# Design review: a minibinder for a Streptomyces ANTAR domain-containing protein

Target, an ANTAR domain-containing protein from Streptomyces: MSTDANTSATSMSATSTSAPAAGENEAVAELQGEVEQLRQAVWAHATVDQAIGVIVALGRLSPEAAWDVIRNASMHTNTKLRDVAQQIITFATTGDVPKEFRREIKRQMQREQESAARTTAEQ

Starting binder: SSSLSDEEMRERSYANGLKILKANGVDPEKYKDEARDVVRRLKGFDPRRYALMLLAFFLVLAVRAKQ

Co-folded model of the target and the binder:
Amino acid sequence: MSTDANTSATSMSATSTSAPAAGENEAVAELQGEVEQLRQAVWAHATVDQAIGVIVALGRLSPEAAWDVIRNASMHTNTKLRDVAQQIITFATTGDVPKEFRREIKRQMQREQESAARTTAEQ
Amino acid sequence: SSSLSDEEMRERSYANGLKILKANGVDPEKYKDEARDVVRRLKGFDPRRYALMLLAFFLVLAVRAKQ
Repeated sequence: MSTDANTSATSMSATSTSAPAAGENEAVAELQGEVEQLRQAVWAHATVDQAIGVIVALGRLSPEAAWDVIRNASMHTNTKLRDVAQQIITFATTGDVPKEFRREIKRQMQREQESAARTTAEQ
Repeated sequence: SSSLSDEEMRERSYANGLKILKANGVDPEKYKDEARDVVRRLKGFDPRRYALMLLAFFLVLAVRAKQ
């Protein structure tokens, strides 16, 4: 697609794991420190499971629906499941993710939220 | 035998979650019902997966609550 010139610029610089951008104290930096501490203290590298917990909290979804968000986003963007999960964790910790990724996750969460409300609340 | 160890791991994970909320100035009672519902839904997972999902949930909940 020759009209899609913005893709490369938005998808590359989203990672901020080694050094956050300079700046003020942010709630994001505080959360990042807490996430790091817990990852090292209790469990290793279960990236998908952590992303499920993120989506459960952000979307107020069941774990099963959160898994569907991650899986559907991976399928729709042709992105490996672990990479989607990593971007979700990055979003929750620093907020630095591509705009297209944020839109896709929001879309998938909204779809699951609408489905869950119909099934669970039943009014 | 290992059911007691599993329950103990789950209790520690939940307690750590409450500490996260408290450390961020968030009243755990405000989210008690949501947290209980999530805990109930996560019990089908083995304790390590439970811990990862639940702690990530509490960390994001703390951020969400401060927004």

All structures and binding outcomes here were computed, and none was measured experimentally.

## Glu34Asp + Leu42His

Predicted affinity decreased sharply with Glu34Asp + Leu42His. Binder Leu42 had rested against target Pro63, while binder Glu34 only grazed target Arg60. The variant could not be placed reliably; a polar histidine may have spoiled the hydrophobic contact, but neither mutation was tested alone.

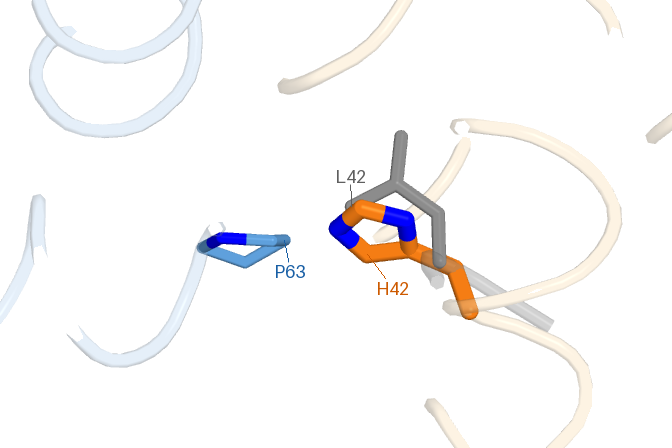
Leu42His overlaid on the earlier pose, with the old side chain gray, the new one orange and target Pro63 blue. In every panel, a dashed line is a polar contact in that particular model; the description keeps to bonds found in a majority of the models.

## Glu34Lys + Arg64Asp

Glu34Lys + Arg64Asp also ranked far below the starting design, with no dependable binding mode. Binder Arg64 had hydrogen-bonded to the backbone of target Ala57, close to the like-charged target Arg60. Any relief of that repulsion was apparently outweighed, perhaps by losing the bond or by placing lysine near the same arginine.

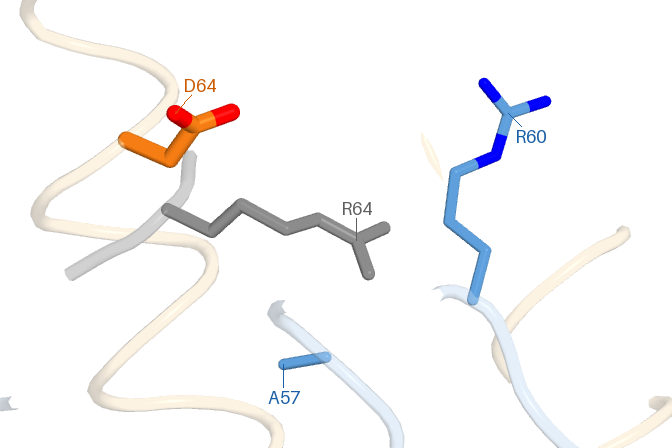
Arg64Asp beside target Ala57 and Arg60.

## Phe45Ile

Phe45Ile produced a large predicted gain and became the best design so far. This binder loop position touched target Pro63 before and after, but the pose shifted. Binder Val38 moved from target Val56 to Ala57, and binder Arg41 left target Ser62 and Pro63 for Val56 and a hydrogen bond to the Arg60 backbone. The smaller hydrophobic side chain plausibly let the binder's second helix settle better.

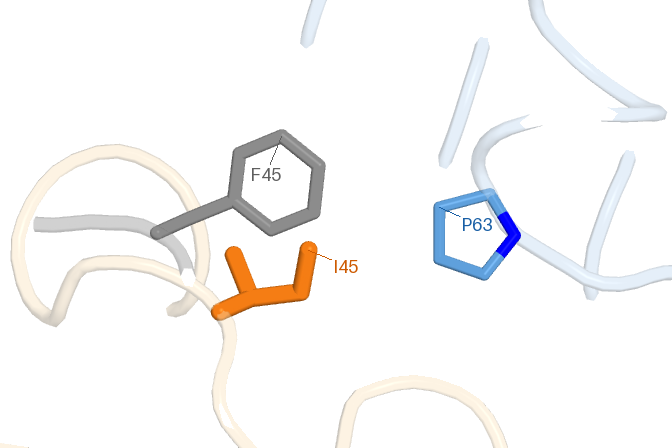
Phe45Ile beside target Pro63.

## Leu42Thr

Added to the Ile45 design, Leu42Thr was predicted to impair binding severely. Binder Leu42 had by now settled against target Val56. Threonine is shorter, more polar and less suited to a helix, any of which might explain why no convincing complex emerged.

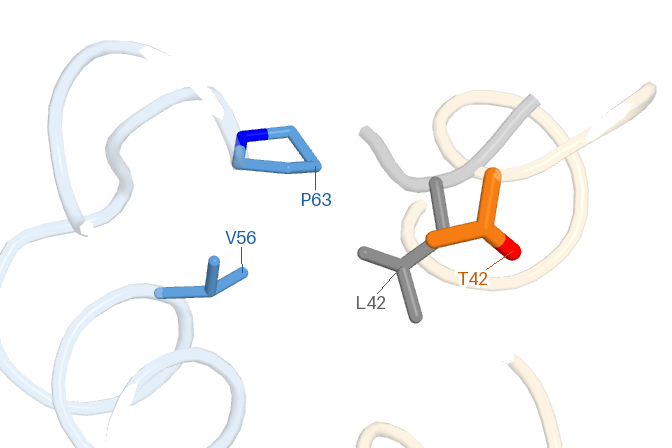
Leu42Thr with target Val56 and Pro63.

## Arg41Lys

Arg41Lys ranked lower than the best design so far. Binder Arg41 had lain against target Val56 and Arg60, bonding to the latter's backbone, whereas lysine met target Ser62 and Pro63. The binder shifted, and its Leu42 replaced Ile45 on target Pro63. Positive charge alone was evidently not enough to hold the pose.

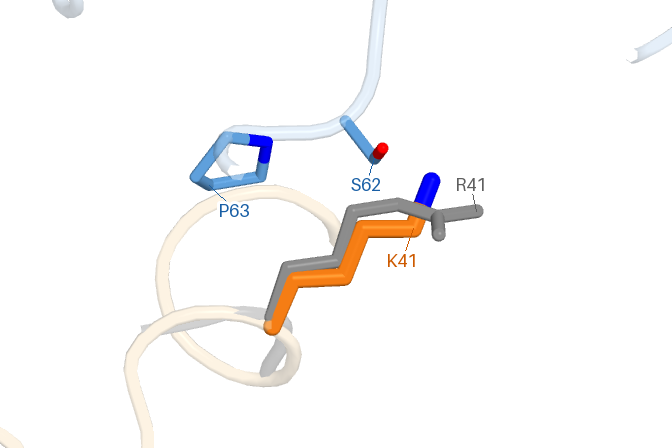
Arg41Lys with target Ser62 and Pro63, the old binder overlaid on the new pose.

## Arg64Glu

Arg64Glu was computed to be strongly unfavorable. In the Ile45 design, binder Arg64 touched target Ala92 and hydrogen-bonded to its backbone. Glutamate cannot donate such a bond, a possible reason why the variant's placement was uncertain.

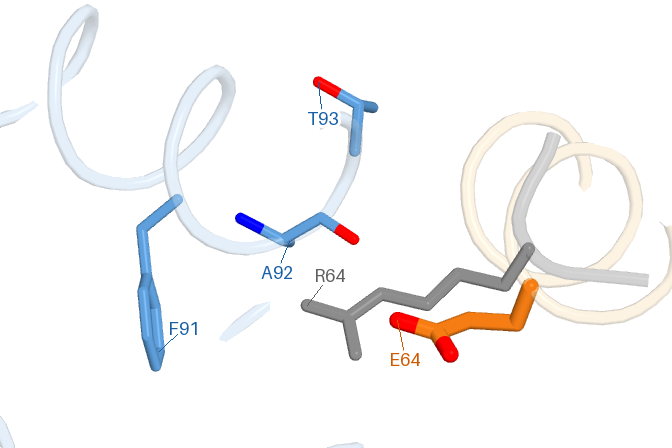
Arg64Glu overlaid on the earlier pose, near target Phe91, Ala92 and Thr93.

## Asp37Gly

Asp37Gly brought a predicted loss. Binder Asp37 had brushed target Arg60, while glycine made no consistent contact. The mutation may have removed a weak charge attraction or loosened the binder's second helix.

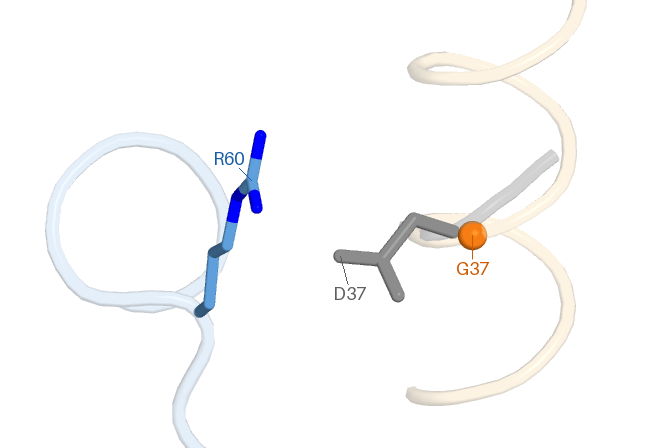
Asp37Gly near target Arg60.

## Leu52Ala + Met53Gln + Phe57His

Predicted affinity decreased steeply with Leu52Ala + Met53Gln + Phe57His. On the binder's third helix, Leu52 had covered target Ala46, Asp49 and Gln50; Met53 had met target Asp49, Ile52 and Gly53; and Phe57 had touched target Ala57. No trustworthy pose remained, probably because so much nonpolar surface was removed, though the individual effects could not be separated.

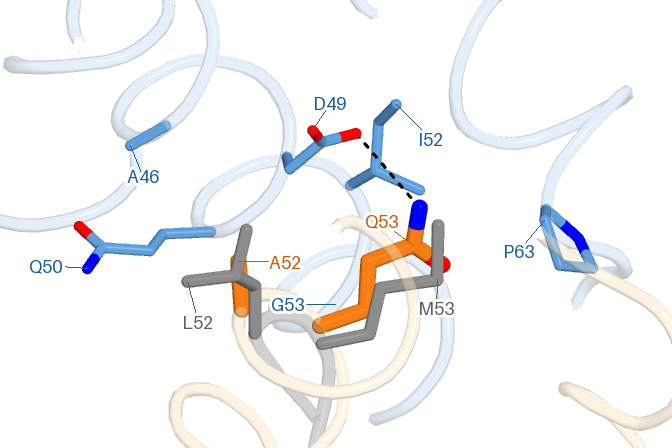
Met53Gln and Leu52Ala with target Ala46, Asp49, Gln50, Ile52 and Gly53.

## Ser3Asn

Ser3Asn left predicted affinity essentially unchanged and was not kept. Neither side chain, in a loop near the binder's N-terminus, made lasting contact with the target.

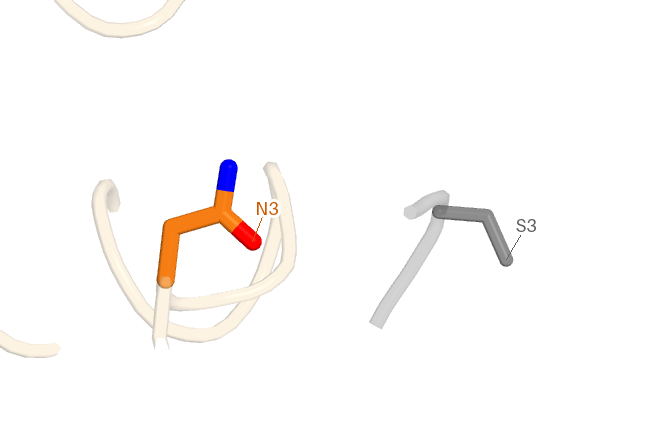
Ser3Asn, the old binder overlaid on the new pose, with no target residue close enough to draw.

## Arg41Glu + Val60Ile

Arg41Glu + Val60Ile caused a large predicted loss and left the binding mode unresolved. Glutamate presumably could not reproduce binder Arg41's bond to the backbone of target Arg60. Binder Val60 had touched target Ala92, where added bulk may also have mattered.

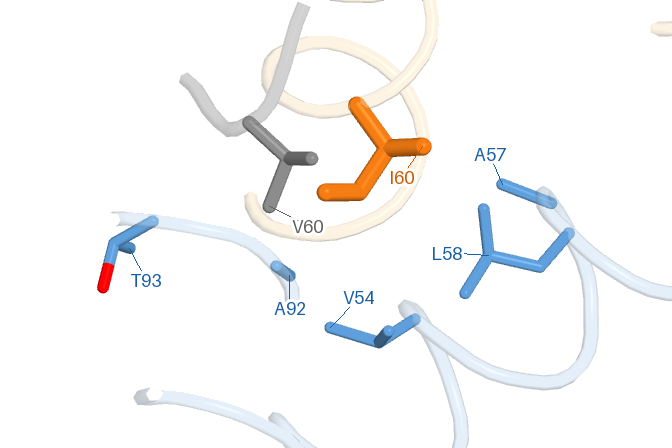
Val60Ile among target Val54, Ala57, Leu58, Ala92 and Thr93.

## Met53Phe

Met53Phe ranked far lower than the best design so far. Binder Met53 had fitted against target Asp49, Ile52 and Gly53, but the variant found no reliable position. Both side chains are hydrophobic, so shape was the likelier problem: a rigid ring may not fit where flexible methionine did.

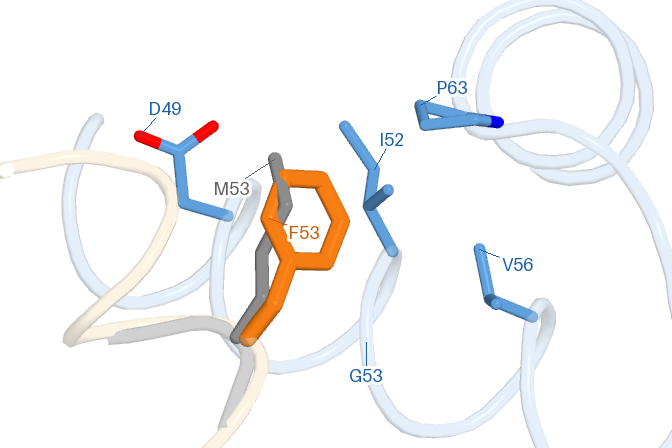
Met53Phe overlaid on the earlier pose, near target Asp49, Ile52 and Gly53.

## Leu42Val + Leu52Phe + Val60Ile

Leu42Val + Leu52Phe + Val60Ile was computed to be highly unfavorable. Binder residue 42 traded target Val56 for Pro63, residue 52 traded target Gln50 for Val42, and residue 60 added target Val54 to its Ala92 contact. All three still touched the target, so contacts alone did not explain the size of the loss.

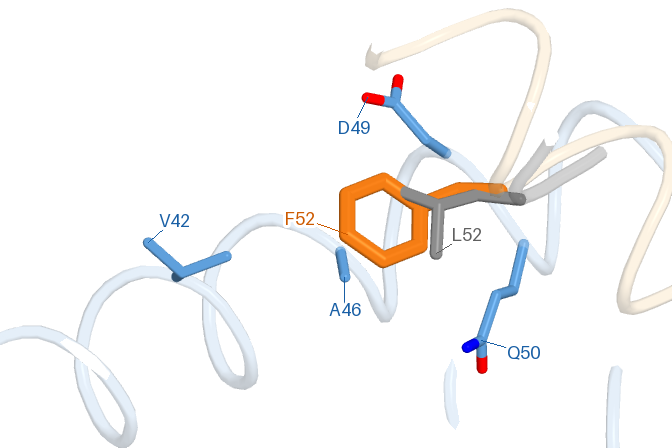
Leu52Phe with target Val42, Ala46, Asp49 and Gln50.

## Arg41Leu + Leu52Glu

Predicted affinity increased with Arg41Leu + Leu52Glu, and both joined Ile45 in the best design so far. Binder Leu41 gave up the backbone hydrogen bond but stayed on target Val56 and Arg60 and reached Leu61. Binder Glu52 remained against target Ala46 and Asp49 and hydrogen-bonded to Gln50. The nonpolar packing, the new bond or both could have been responsible.

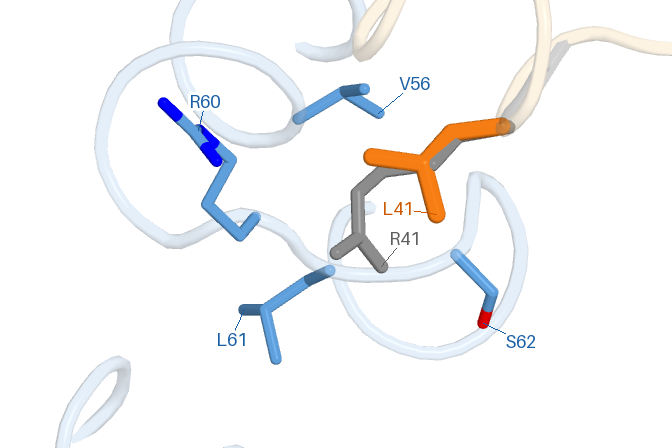
Arg41Leu with target Val56, Arg60, Leu61 and Ser62.

## Leu41Lys + Glu52Phe

Leu41Lys + Glu52Phe was predicted to impair binding relative to that new design. Binder Phe52 touched target Ala46 and Gln50 without the hydrogen bond, and Lys41 again went to target Ser62 and Pro63. As the pose shifted, binder Asp37 lost a salt bridge to target Arg60, and binder Val38 and Leu42 left target Ala57 and Val56, respectively. The resemblance to the Arg41Lys step suggested lysine as the cause.

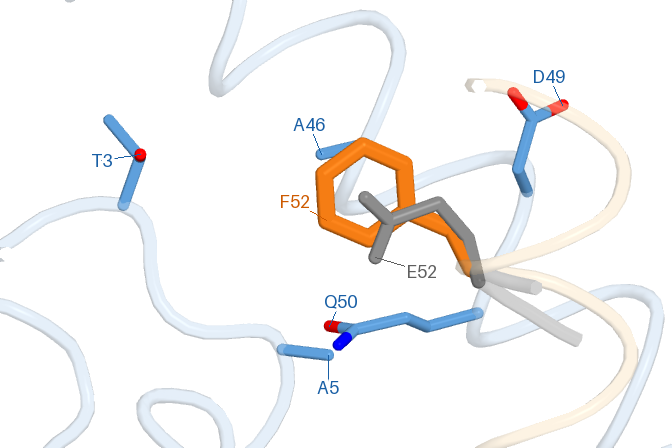
Glu52Phe with target residues including Ala46, Asp49 and Gln50.

## Leu41Phe + Phe57Gln

A large predicted loss followed Leu41Phe + Phe57Gln, and the complex could not be modelled with confidence. The ring may have crowded binder Leu41's site on target Val56, Arg60 and Leu61, or polar glutamine may have been a poor substitute for binder Phe57 on target Ala57.

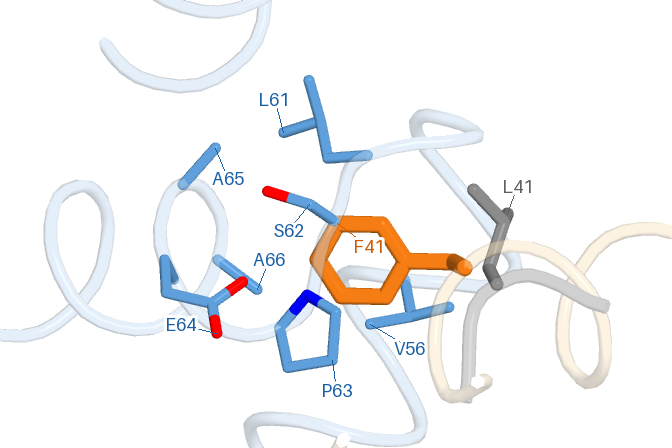
Leu41Phe overlaid on the earlier pose, near target Val56, Leu61, Ser62 and Pro63.

## Met53Phe + Val60Leu

Met53Phe + Val60Leu ranked far lower as well. No credible pose emerged to replace binder Met53's contacts around target Ile52 or Val60's with target Ala92. Met53Phe alone had already been very unfavorable, so this step revealed little about Val60Leu.

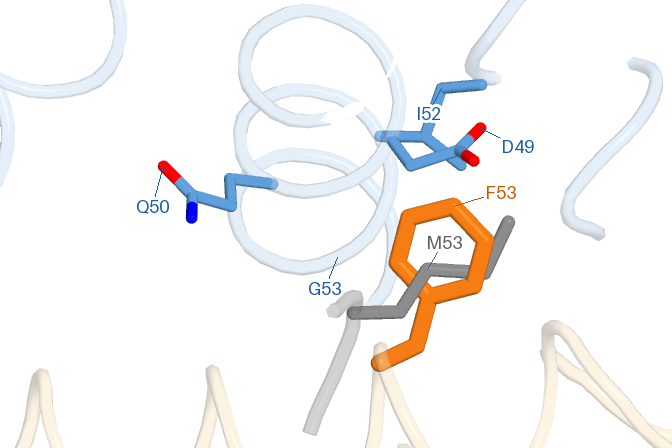
Met53Phe overlaid on the earlier pose, beside target Asp49, Gln50, Ile52 and Gly53.

## Val38Ala + Asp46Pro + Glu52Phe

Val38Ala + Asp46Pro + Glu52Phe was predicted to improve binding, and all three mutations were kept. Binder Phe52 lay across target Ala46, Asp49 and Gln50, exchanging glutamate's hydrogen bond for packing. Binder Ala38 no longer reached target Ala57, and binder loop position 46 had no stable contact before or after.

Elsewhere, binder Ala56, Phe57 and Val60 gained target Gly53, Val56 and Val54, respectively, while binder Leu41, Met53 and Val60 lost target Leu61, Gly53 and Ala92. The smaller alanine or a proline-stiffened loop may have helped reseat the third helix, but no single mutation could be credited.

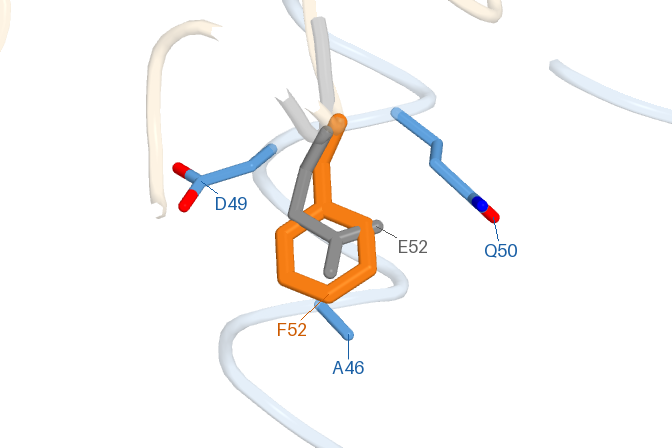
Glu52Phe against target Ala46, Asp49 and Gln50.

## Val38Ala + Arg41Leu + Phe45Ile + Asp46Pro + Leu52Phe

The last step gave the best design overall, which ranked far higher than the start and had a confidently predicted interface.

Final binder: SSSLSDEEMRERSYANGLKILKANGVDPEKYKDEARDAVRLLKGIPPRRYAFMLLAFFLVLAVRAKQ

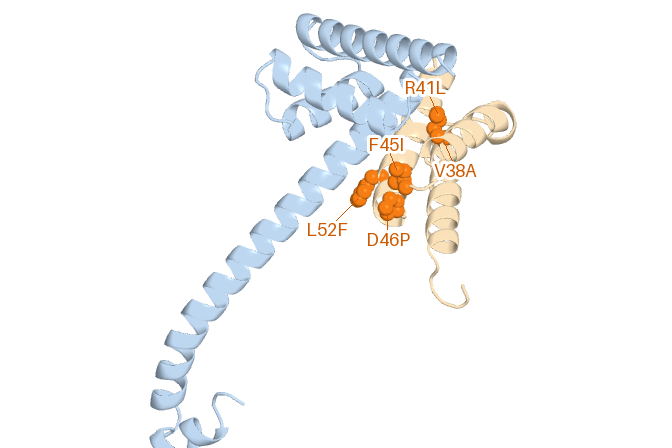
The final complex, with the target pale blue, the binder pale orange and side chains that differ from the start as orange spheres.

## What the predictions favored

The predictions favored a largely hydrophobic binder helix along target Ala46 to Ala57. Binder Phe52, Met53, Ala56, Phe57 and Val60 formed that face, flanked by binder Arg49 in a salt bridge with target Asp49 and binder Leu59 on target Thr93. Position 53 preferred flexible methionine to phenylalanine, whereas position 52 appeared tolerant, holding leucine, glutamate or phenylalanine in leading designs.

Around target Val56, Arg60 and Pro63, the favored binder residues were aliphatic: leucine at 41 and 42, and isoleucine rather than phenylalanine at 45. Binder Asp37 supplied an acidic partner for target Arg60.

Single mutations argued against Gly37, Lys41, Thr42, Phe53 and Glu64 in the binder, even though positions 42 and 64 were not among the final contacts. Polar residues at 57 and larger ones at 60 ranked lower only in combinations, so the case for avoiding them was less certain.